Scientist: The target is an oxidoreductase molybdopterin-binding domain-containing protein from Planctomycetia, possibly just one domain of it, and the design is a 64-residue minibinder.

Target sequence: MASPPLKISGLVANAVDLTHEAMKALPAHVQVGNVNTIVPKYSGSGIKLAAILEVAQPEEGVDYIGLHGTLDDFHASIPLNVIAASAVIMYSDSEGNPLEAKDGGPYRFLIPNSAACHTDEIDECANVKFLDHIEFTSGKGFDNRPEDDEAHEALHKSQE

Starting design: MSEAERKFEEFKKAHEAGDYPSVITKDQFEEYKILFKGLVEENPGDEEIQIVYIAFMATRSLLQ

Predicted complex (target, then binder):
């Protein structure tokens, strides 16, 4: 397999694994040509979260999205409705290649700062590196993020 | 070539050209989804069929 998949699971009609090739092949209306419009320090291609919603079709009652990065044992569960219209999954660098681990691959979950600053839960997910699994749940799912201010600040800086 | 295969090849060509069917109904989308899912299930190791099917699923929002 040329690239590791992004696993999509949970309370969905269609559980799927999305490879770099599958994301690149998605229709133009869900493509983000350069993610620097979302988070200015990154450059490369992404897809709107709306594409994943259309493909996986989360069941009625789903209201949380789980973001999982296996490489650094990061697990978060945040409200879906707040970020569904603005979130982007970065799948490619500026040269059209899959993201390597040194660049935060296999995928990144990106939310514009204007959307990310509403709650601590969302702010910590503005830029999730090593993303390899998205999970849709009814109610809050598994979340191992620290809750105190000092640990919160350290986590935020490590995601940069 | 089956009806499913013919419709799938038509969609694949339209997708490669960036020219999606703009006037199919919700019922037609569901009919095509059933046919194409059958092709995916009959060809589980065919990554191209899976990629095209996933792209088809993502066109639902363009139908209206």
């Amino acid at each position: 397999m040329a690239s590791p998949p992004l696993k999509i699971s949970g309370l969905v009609a269609n559980a799927v694994d999305l490879t770099h090739e599958a994301m690149k092949a998605l229709p133009a209306h869900v493509q983000v040509g350069n993610v620097n419009t979302i988070v200015p320090k990154y450059s490369g291609s992404g897809i709107k979260l709306a594409a994943i919603l259309e493909v996986a079709q989360p069941e009625e009652g789903v209201d949380y999205i789980g973001l999982h990065g296996t490489l650094d044992d990061f697990h978060a569960s945040i409200p879906l409705n707040v970020i569904a219209a603005s979130a982007v999954i970065m799948y490619s660098d500026s040269e059209g290649n899959p993201l390597e681990a040194k660049d935060g691959g296999p995928y990144r979950f990106l939310i514009p700062n204007s959307a990310a600053c509403h709650t601590d839960e969302i702010d910590e997910c503005a830029n999730v590196k090593f993303l390899d699994h998205i999970e849709f749940t009814s109610g809050k799912g598994f979340d191992n993020r620290p809750e105190d201010d000092e640990a919160h600040e350290a986590l935020h800086k490590s995601q940069e | 070539m089956s009806e499913a295969e013919r419709k799938f090849e038509e969609f694949k060509k339209a997708h490669e050209a960036g020219d999606y069917p703009s006037v199919i109904t919700k019922d037609q989308f569901e009919e095509y989804k059933i046919l194409f899912k059958g092709l995916v299930e009959e060809n589980p190791g065919d990554e191209e069929i899976q990629i095209v099917y996933i792209a088809f699923m993502a066109t639902r929002s363009l139908l209206q």

How does the binder sit?

Colleague: The structures here are computed, so every effect on binding is a prediction rather than a measurement. The binder's third helix makes most of the interface. Its Ile51 rests against target Glu21 and Ala22, Ile54 against target Leu18 and Val55, and Met57 against that same valine. Further along, binder Ala58 meets target Pro27 and hydrogen bonds through its backbone to target His29. Binder Ser61 also bonds to His29 while touching target Glu54, and binder Leu62 leans on His29.

Outside that helix, binder His15 in the first helix hydrogen bonds to the backbone of target Ala25, and binder Tyr20, in a loop, lies against target Pro27.

Scientist: What does Leu62Ile do, near the end of the third helix?

Colleague: Predicted affinity increases greatly, and this variant becomes the parent, the design that further edits build on. Both side chains contact target His29, but with isoleucine present, binder Ser61 gains a hydrogen bond to target Glu54. Isoleucine branches closer to the backbone than leucine, which may settle the helix end in a position that suits that bond.

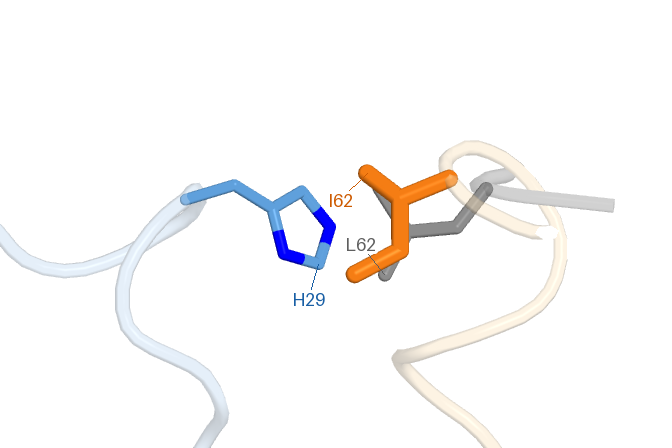
Leu62Ile beside target His29, with the old side chain in gray, the new one in orange and the target in blue. The close-ups each come from a single predicted structure, whose polar contacts are dashed; the description keeps to bonds found in a majority of the models.

Scientist: And His15Ser/Ile54Val/Ala58Glu?

Colleague: That is a large predicted loss, so the parent stays. The variant has no reliable placement on the target, leaving its contacts unknown. Serine may be too short to reach the backbone of target Ala25, valine offers less surface to target Leu18 and Val55, and glutamate brings bulk and charge to the spot by target Pro27. Their effects can't be separated.

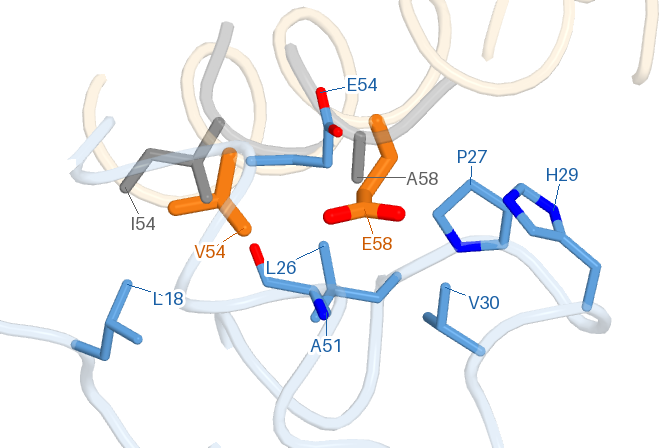
Ala58Glu and Ile54Val, with target residues including Leu18, Pro27, His29 and Glu54.

Scientist: What about Ser61Tyr alone?

Colleague: It is predicted to bind far worse and is dropped. The parent's serine hydrogen bonds to target Glu54, whereas the tyrosine variant has no dependable bound arrangement. Tyrosine also carries a hydroxyl, but at the far end of a large ring, which probably doesn't fit where serine does.

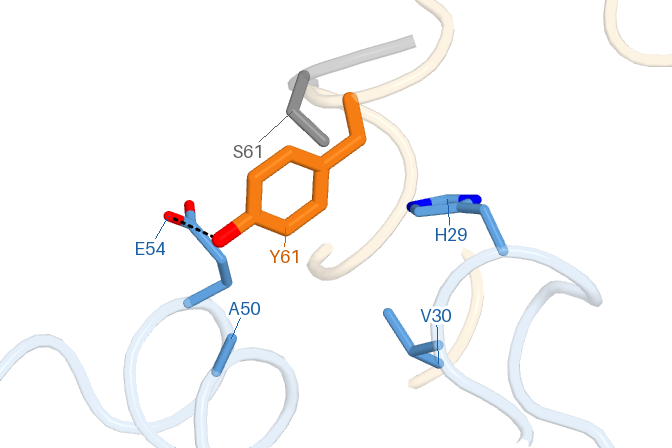
Ser61Tyr with target His29, Val30, Ala50 and Glu54.

Scientist: How does Tyr20His/Ile54Thr/Ile62Val compare?

Colleague: Predicted affinity decreases, and the parent is unchanged. Binder His20 doesn't maintain the tyrosine's contact with target Pro27. Thr54 keeps target Val55 but loses Leu18, while Val62 still meets target His29. All three edits shrink the nonpolar surface, which could explain the result, though none is isolated.

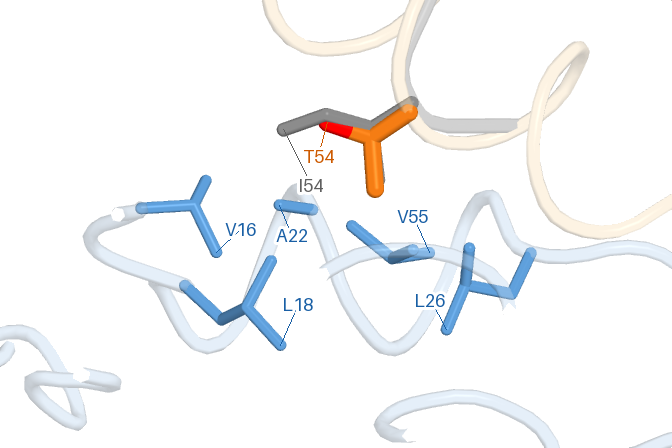
Ile54Thr with target Val16, Leu18, Ala22, Leu26 and Val55.

Scientist: What happens with Ala55Ile, in the binder's third helix?

Colleague: It is expected to be a much weaker binder, so alanine stays. The alanine only grazes target Ala25, Leu26 and Pro27, while isoleucine presses against Ala25 and Pro27. Fuller contact isn't necessarily a better fit: a branched side chain in a narrow gap may prop the helix away from its preferred position.

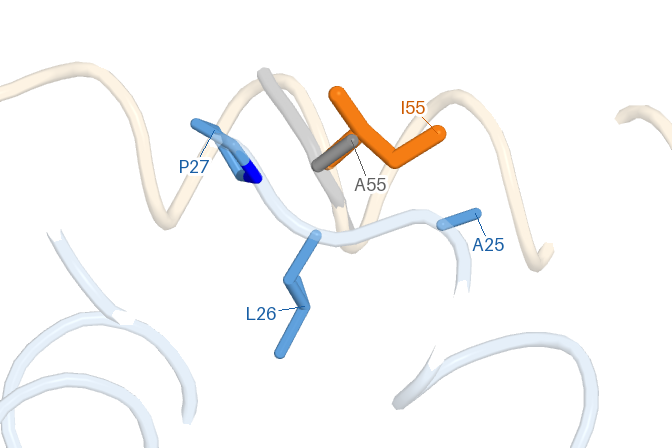
Ala55Ile facing target Ala25, Leu26 and Pro27.

Scientist: And Gln64Asn, at the binder's C-terminus?

Colleague: That brings a predicted gain and is carried forward alongside Leu62Ile. The edit shortens an amide side chain by one carbon. Neither version holds a consistent contact with the target, so the contacts don't explain the improvement.

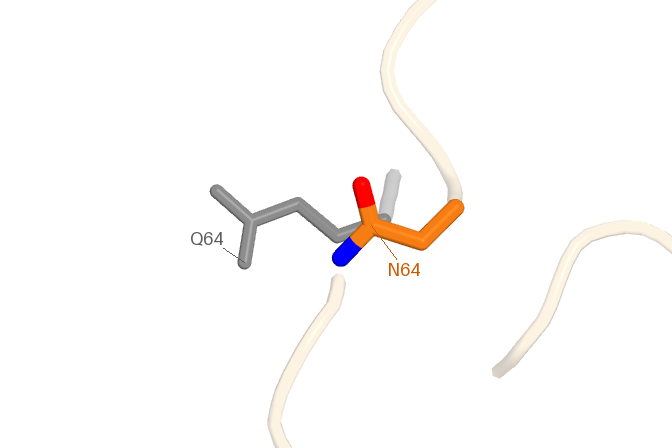
Gln64Asn, with no target residue close enough to be drawn.

Scientist: What comes of Lys37Arg/Met57Leu/Ile62Ala?

Colleague: This variant is predicted to bind worse and isn't kept. Binder position 37, in the second helix, makes no lasting target contact either way. Leu57 still meets target Val55, and Ala62 still meets target His29. Elsewhere, binder His15 picks up target Pro27 and binder Tyr20 bonds to His29, but binder Ile54 loses a contact the parent makes with target Val16. The smaller residue at 62 or the new shape at 57 may shift how the binder sits.

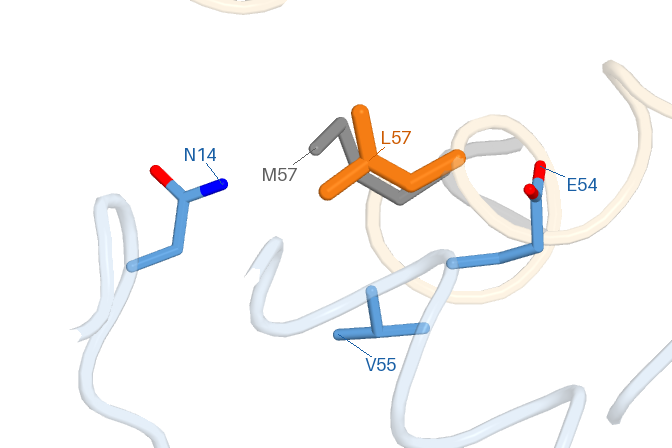
Met57Leu with target Asn14, Glu54 and Val55.

Scientist: How about Gly18Gln/Pro21Asn/Arg60Lys?

Colleague: Predicted affinity increases, and all three edits join the parent. In the binder's loop, Gly18 has no stable target contact, whereas Gln18 lies against target Ala28 and hydrogen bonds to its backbone. An amide suits an exposed backbone because it can both donate and accept hydrogen bonds. Binder Asn21, like the proline, doesn't engage the target, and Lys60 in the third helix just brushes target Glu54, where arginine has no persistent contact. Glutamine is the plausible contributor, but no variant tests it alone.

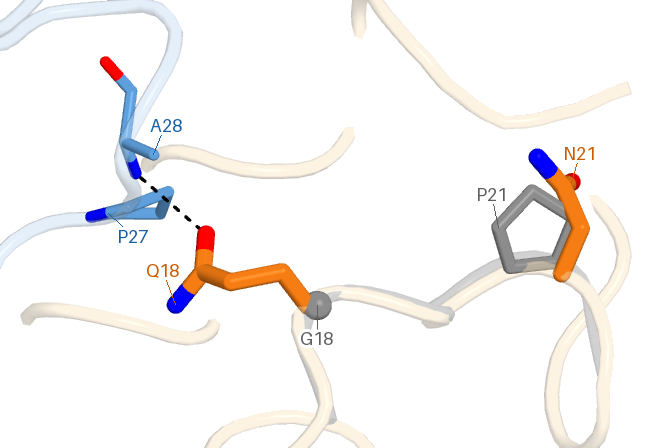
Gly18Gln and Pro21Asn with target Pro27 and Ala28.

Scientist: What does Ile54Leu do on that parent?

Colleague: Predicted affinity is about the same, and the parent keeps isoleucine. Binder Ile54 spans target Val16, Leu18 and Val55, while leucine touches only Val55. That suggests the two extra contacts contribute little overall.

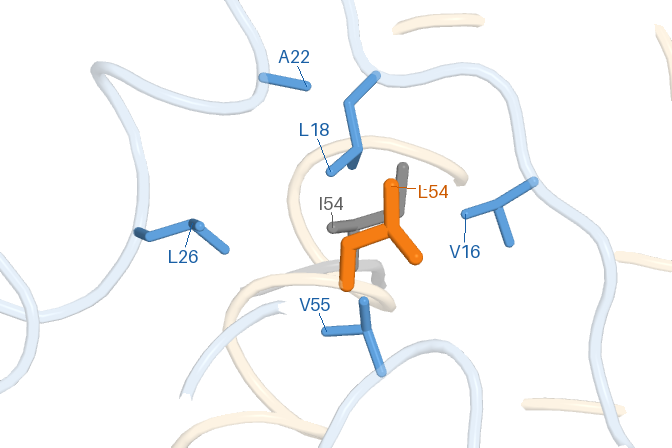
Ile54Leu among target Val16, Leu18, Ala22, Leu26 and Val55.

Scientist: And the same swap one helical turn earlier, Ile51Leu?

Colleague: There it gives a predicted loss, so Ile51 remains. Both residues contact target Glu21 and Ala22, so the partners alone don't account for it. Isoleucine's shape may simply match the surface of that target helix more closely.

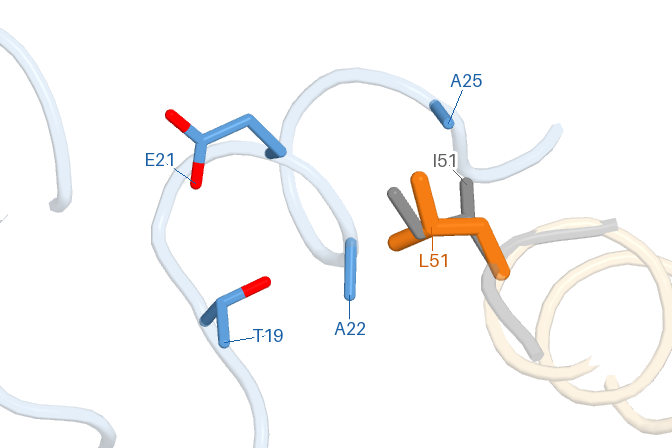
Ile51Leu with target Thr19, Glu21, Ala22 and Ala25.

Scientist: Where does Gln18Tyr/Ala58Ser/Ile62Leu land?

Colleague: It is expected to be a weaker binder and is set aside. Binder Tyr18 covers target Pro27 and Ala28, trading glutamine's hydrogen bond for one to the backbone of target His29, and binder His15 also reaches Pro27. Binder Ser58 keeps its backbone bond to His29 but loses alanine's nonpolar contact with Pro27. Leu62 still touches His29, yet it undoes a favorable edit. That reversal is a reasonable suspect, though the other edits may contribute.

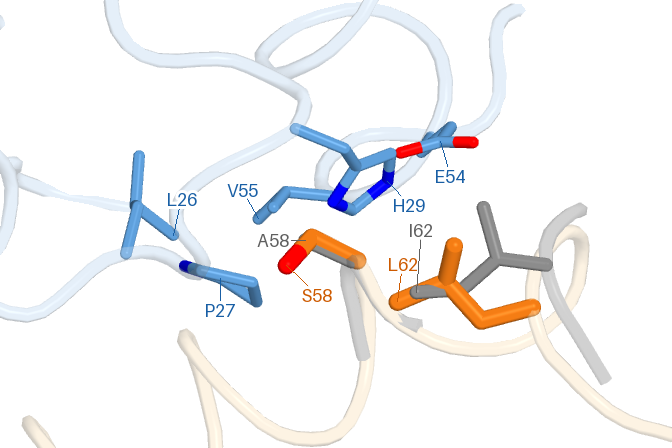
Ala58Ser and Ile62Leu with target Leu26, Pro27, His29, Glu54 and Val55.

Scientist: What about Ile54Asn?

Colleague: Predicted binding is essentially unchanged, and the parent stands. Like leucine, asparagine keeps target Val55 and gives up Val16 and Leu18. Since even a polar amide is tolerated, binder position 54 seems less demanding than its hydrophobic neighbors would suggest.

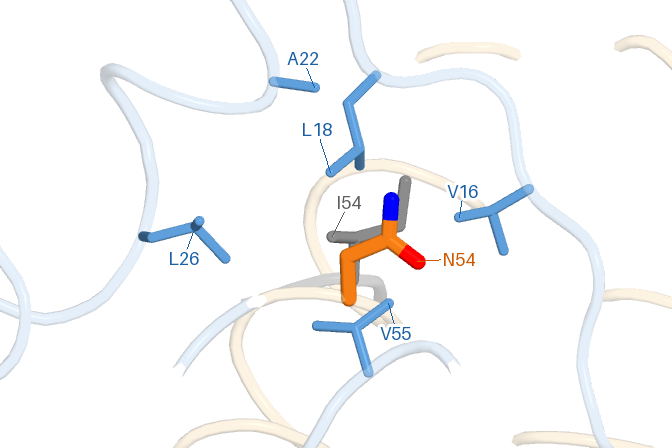
Ile54Asn with target Val16, Leu18, Ala22, Leu26 and Val55.

Scientist: How does His15Ile/Lys60His/Ser61Lys fare?

Colleague: Predicted affinity decreases sharply, so none of it is kept. Binder Ile15 has no polar side chain to bond with the backbone of target Ala25 and scarcely reaches it. His60 loses the light touch on target Glu54. The parent's Ser61 bonds to Glu54 through both backbone and side chain, and Lys61 replaces those bonds with packing and a salt bridge. Pairing opposite charges apparently doesn't make up for what this combination gives away.

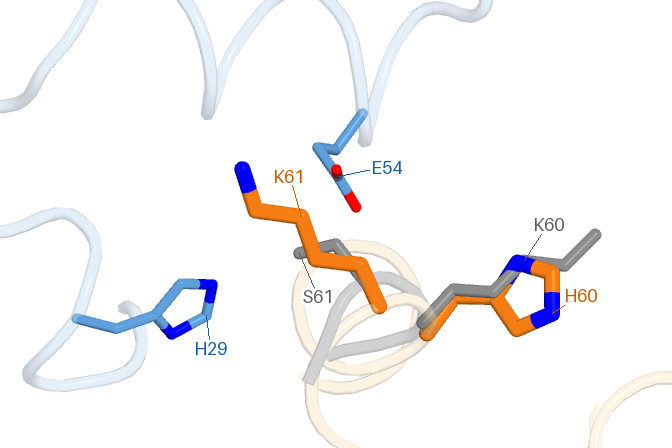
Ser61Lys and Lys60His with target His29 and Glu54.

Scientist: And His15Thr/Ser61Asn/Ile62Leu?

Colleague: It is predicted to bind much worse, leaving the parent in place. Binder Thr15 loses the bond to target Ala25, and Asn61 only skims target Glu54, without either of serine's bonds. Leu62 touches target Pro27 as well as His29, but binder Ala58 loses its backbone bond to His29. Losing hydrogen bonds at several sites probably matters, though no single edit can take the blame.

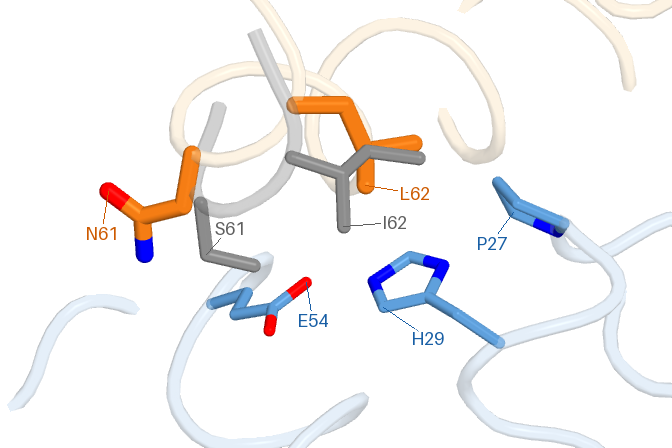
Ile62Leu and Ser61Asn with target Pro27, His29 and Glu54.

Scientist: What is the result for His15Met/Ile51Tyr/Ser61Asn?

Colleague: A large predicted loss, and the variant is discarded. Its position on the target is too uncertain to read contacts from. The edits replace the binder residues that bond to target Ala25 and Glu54, and put a bulky ring where isoleucine meets target Glu21 and Ala22. Any of them could disturb the fit.

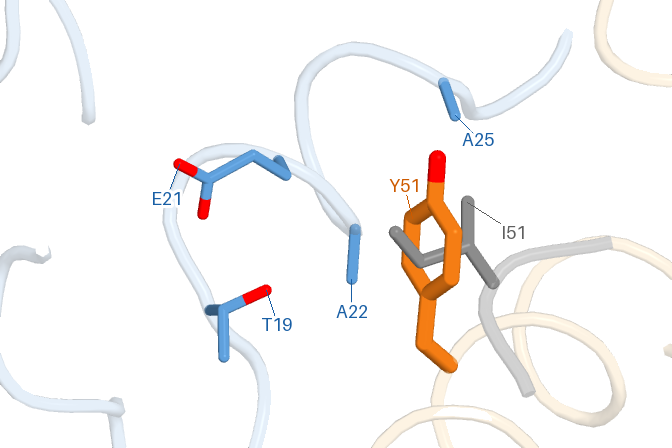
Ile51Tyr with target Thr19, Glu21, Ala22 and Ala25.

Scientist: What does Thr59Trp do, in the third helix?

Colleague: The variant is expected to be a far weaker binder, so threonine stays. Binder Thr59 sits at the fringe of target Pro27, His29 and Glu54. Tryptophan settles against Pro27, as does binder His15, but binder Gln18 loses its bond to the backbone of target Ala28. As at binder position 55, added bulk near this target loop seems to disrupt the surrounding fit.

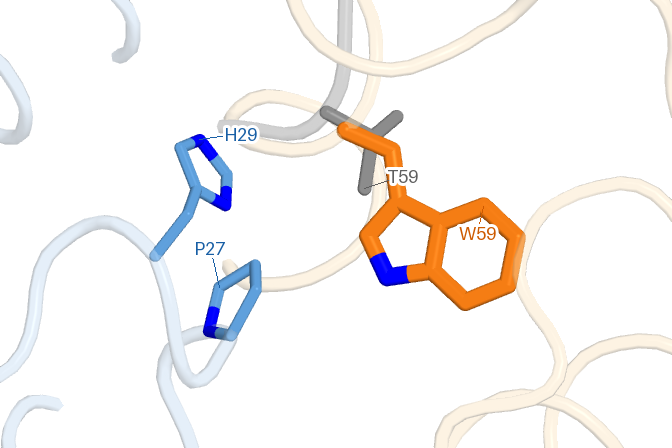
Thr59Trp beside target Pro27 and His29.

Scientist: Which design comes out best overall?

Colleague: The one carrying Gly18Gln/Pro21Asn/Arg60Lys/Leu62Ile/Gln64Asn. It is predicted to bind far better than the starting design, and its interface is modeled with confidence.

Final design: MSEAERKFEEFKKAHEAQDYNSVITKDQFEEYKILFKGLVEENPGDEEIQIVYIAFMATKSILN

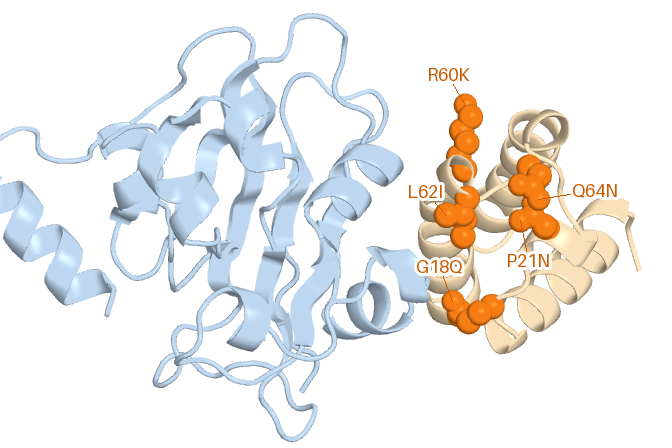
The whole final complex, with the target in pale blue, the binder in pale orange and the side chains that differ from the start as orange spheres.

Scientist: So what does this target want from a binder?

Colleague: The predictions favor a close fit around target Ala25 through His29 and nearby Glu54. On the binder, the clearest preferences are isoleucine at 62 against His29 and a small hydrogen-bonding serine at 61 for Glu54. The favored design also bonds to the target's backbone through binder His15 and Gln18, and meets target Pro27 with an aromatic Tyr20 and a small Ala58, although the evidence for those four comes only from combined edits.

Along the rest of the third helix, binder position 51 favors isoleucine over leucine against target Glu21 and Ala22. Binder Met57 and Ile54 supply nonpolar contact with target Val55, with 54 accepting leucine or asparagine too. The predictions argue against bulky replacements at binder positions 55, 59 and 61, and against giving up existing hydrogen bonds for extra packing or a salt bridge.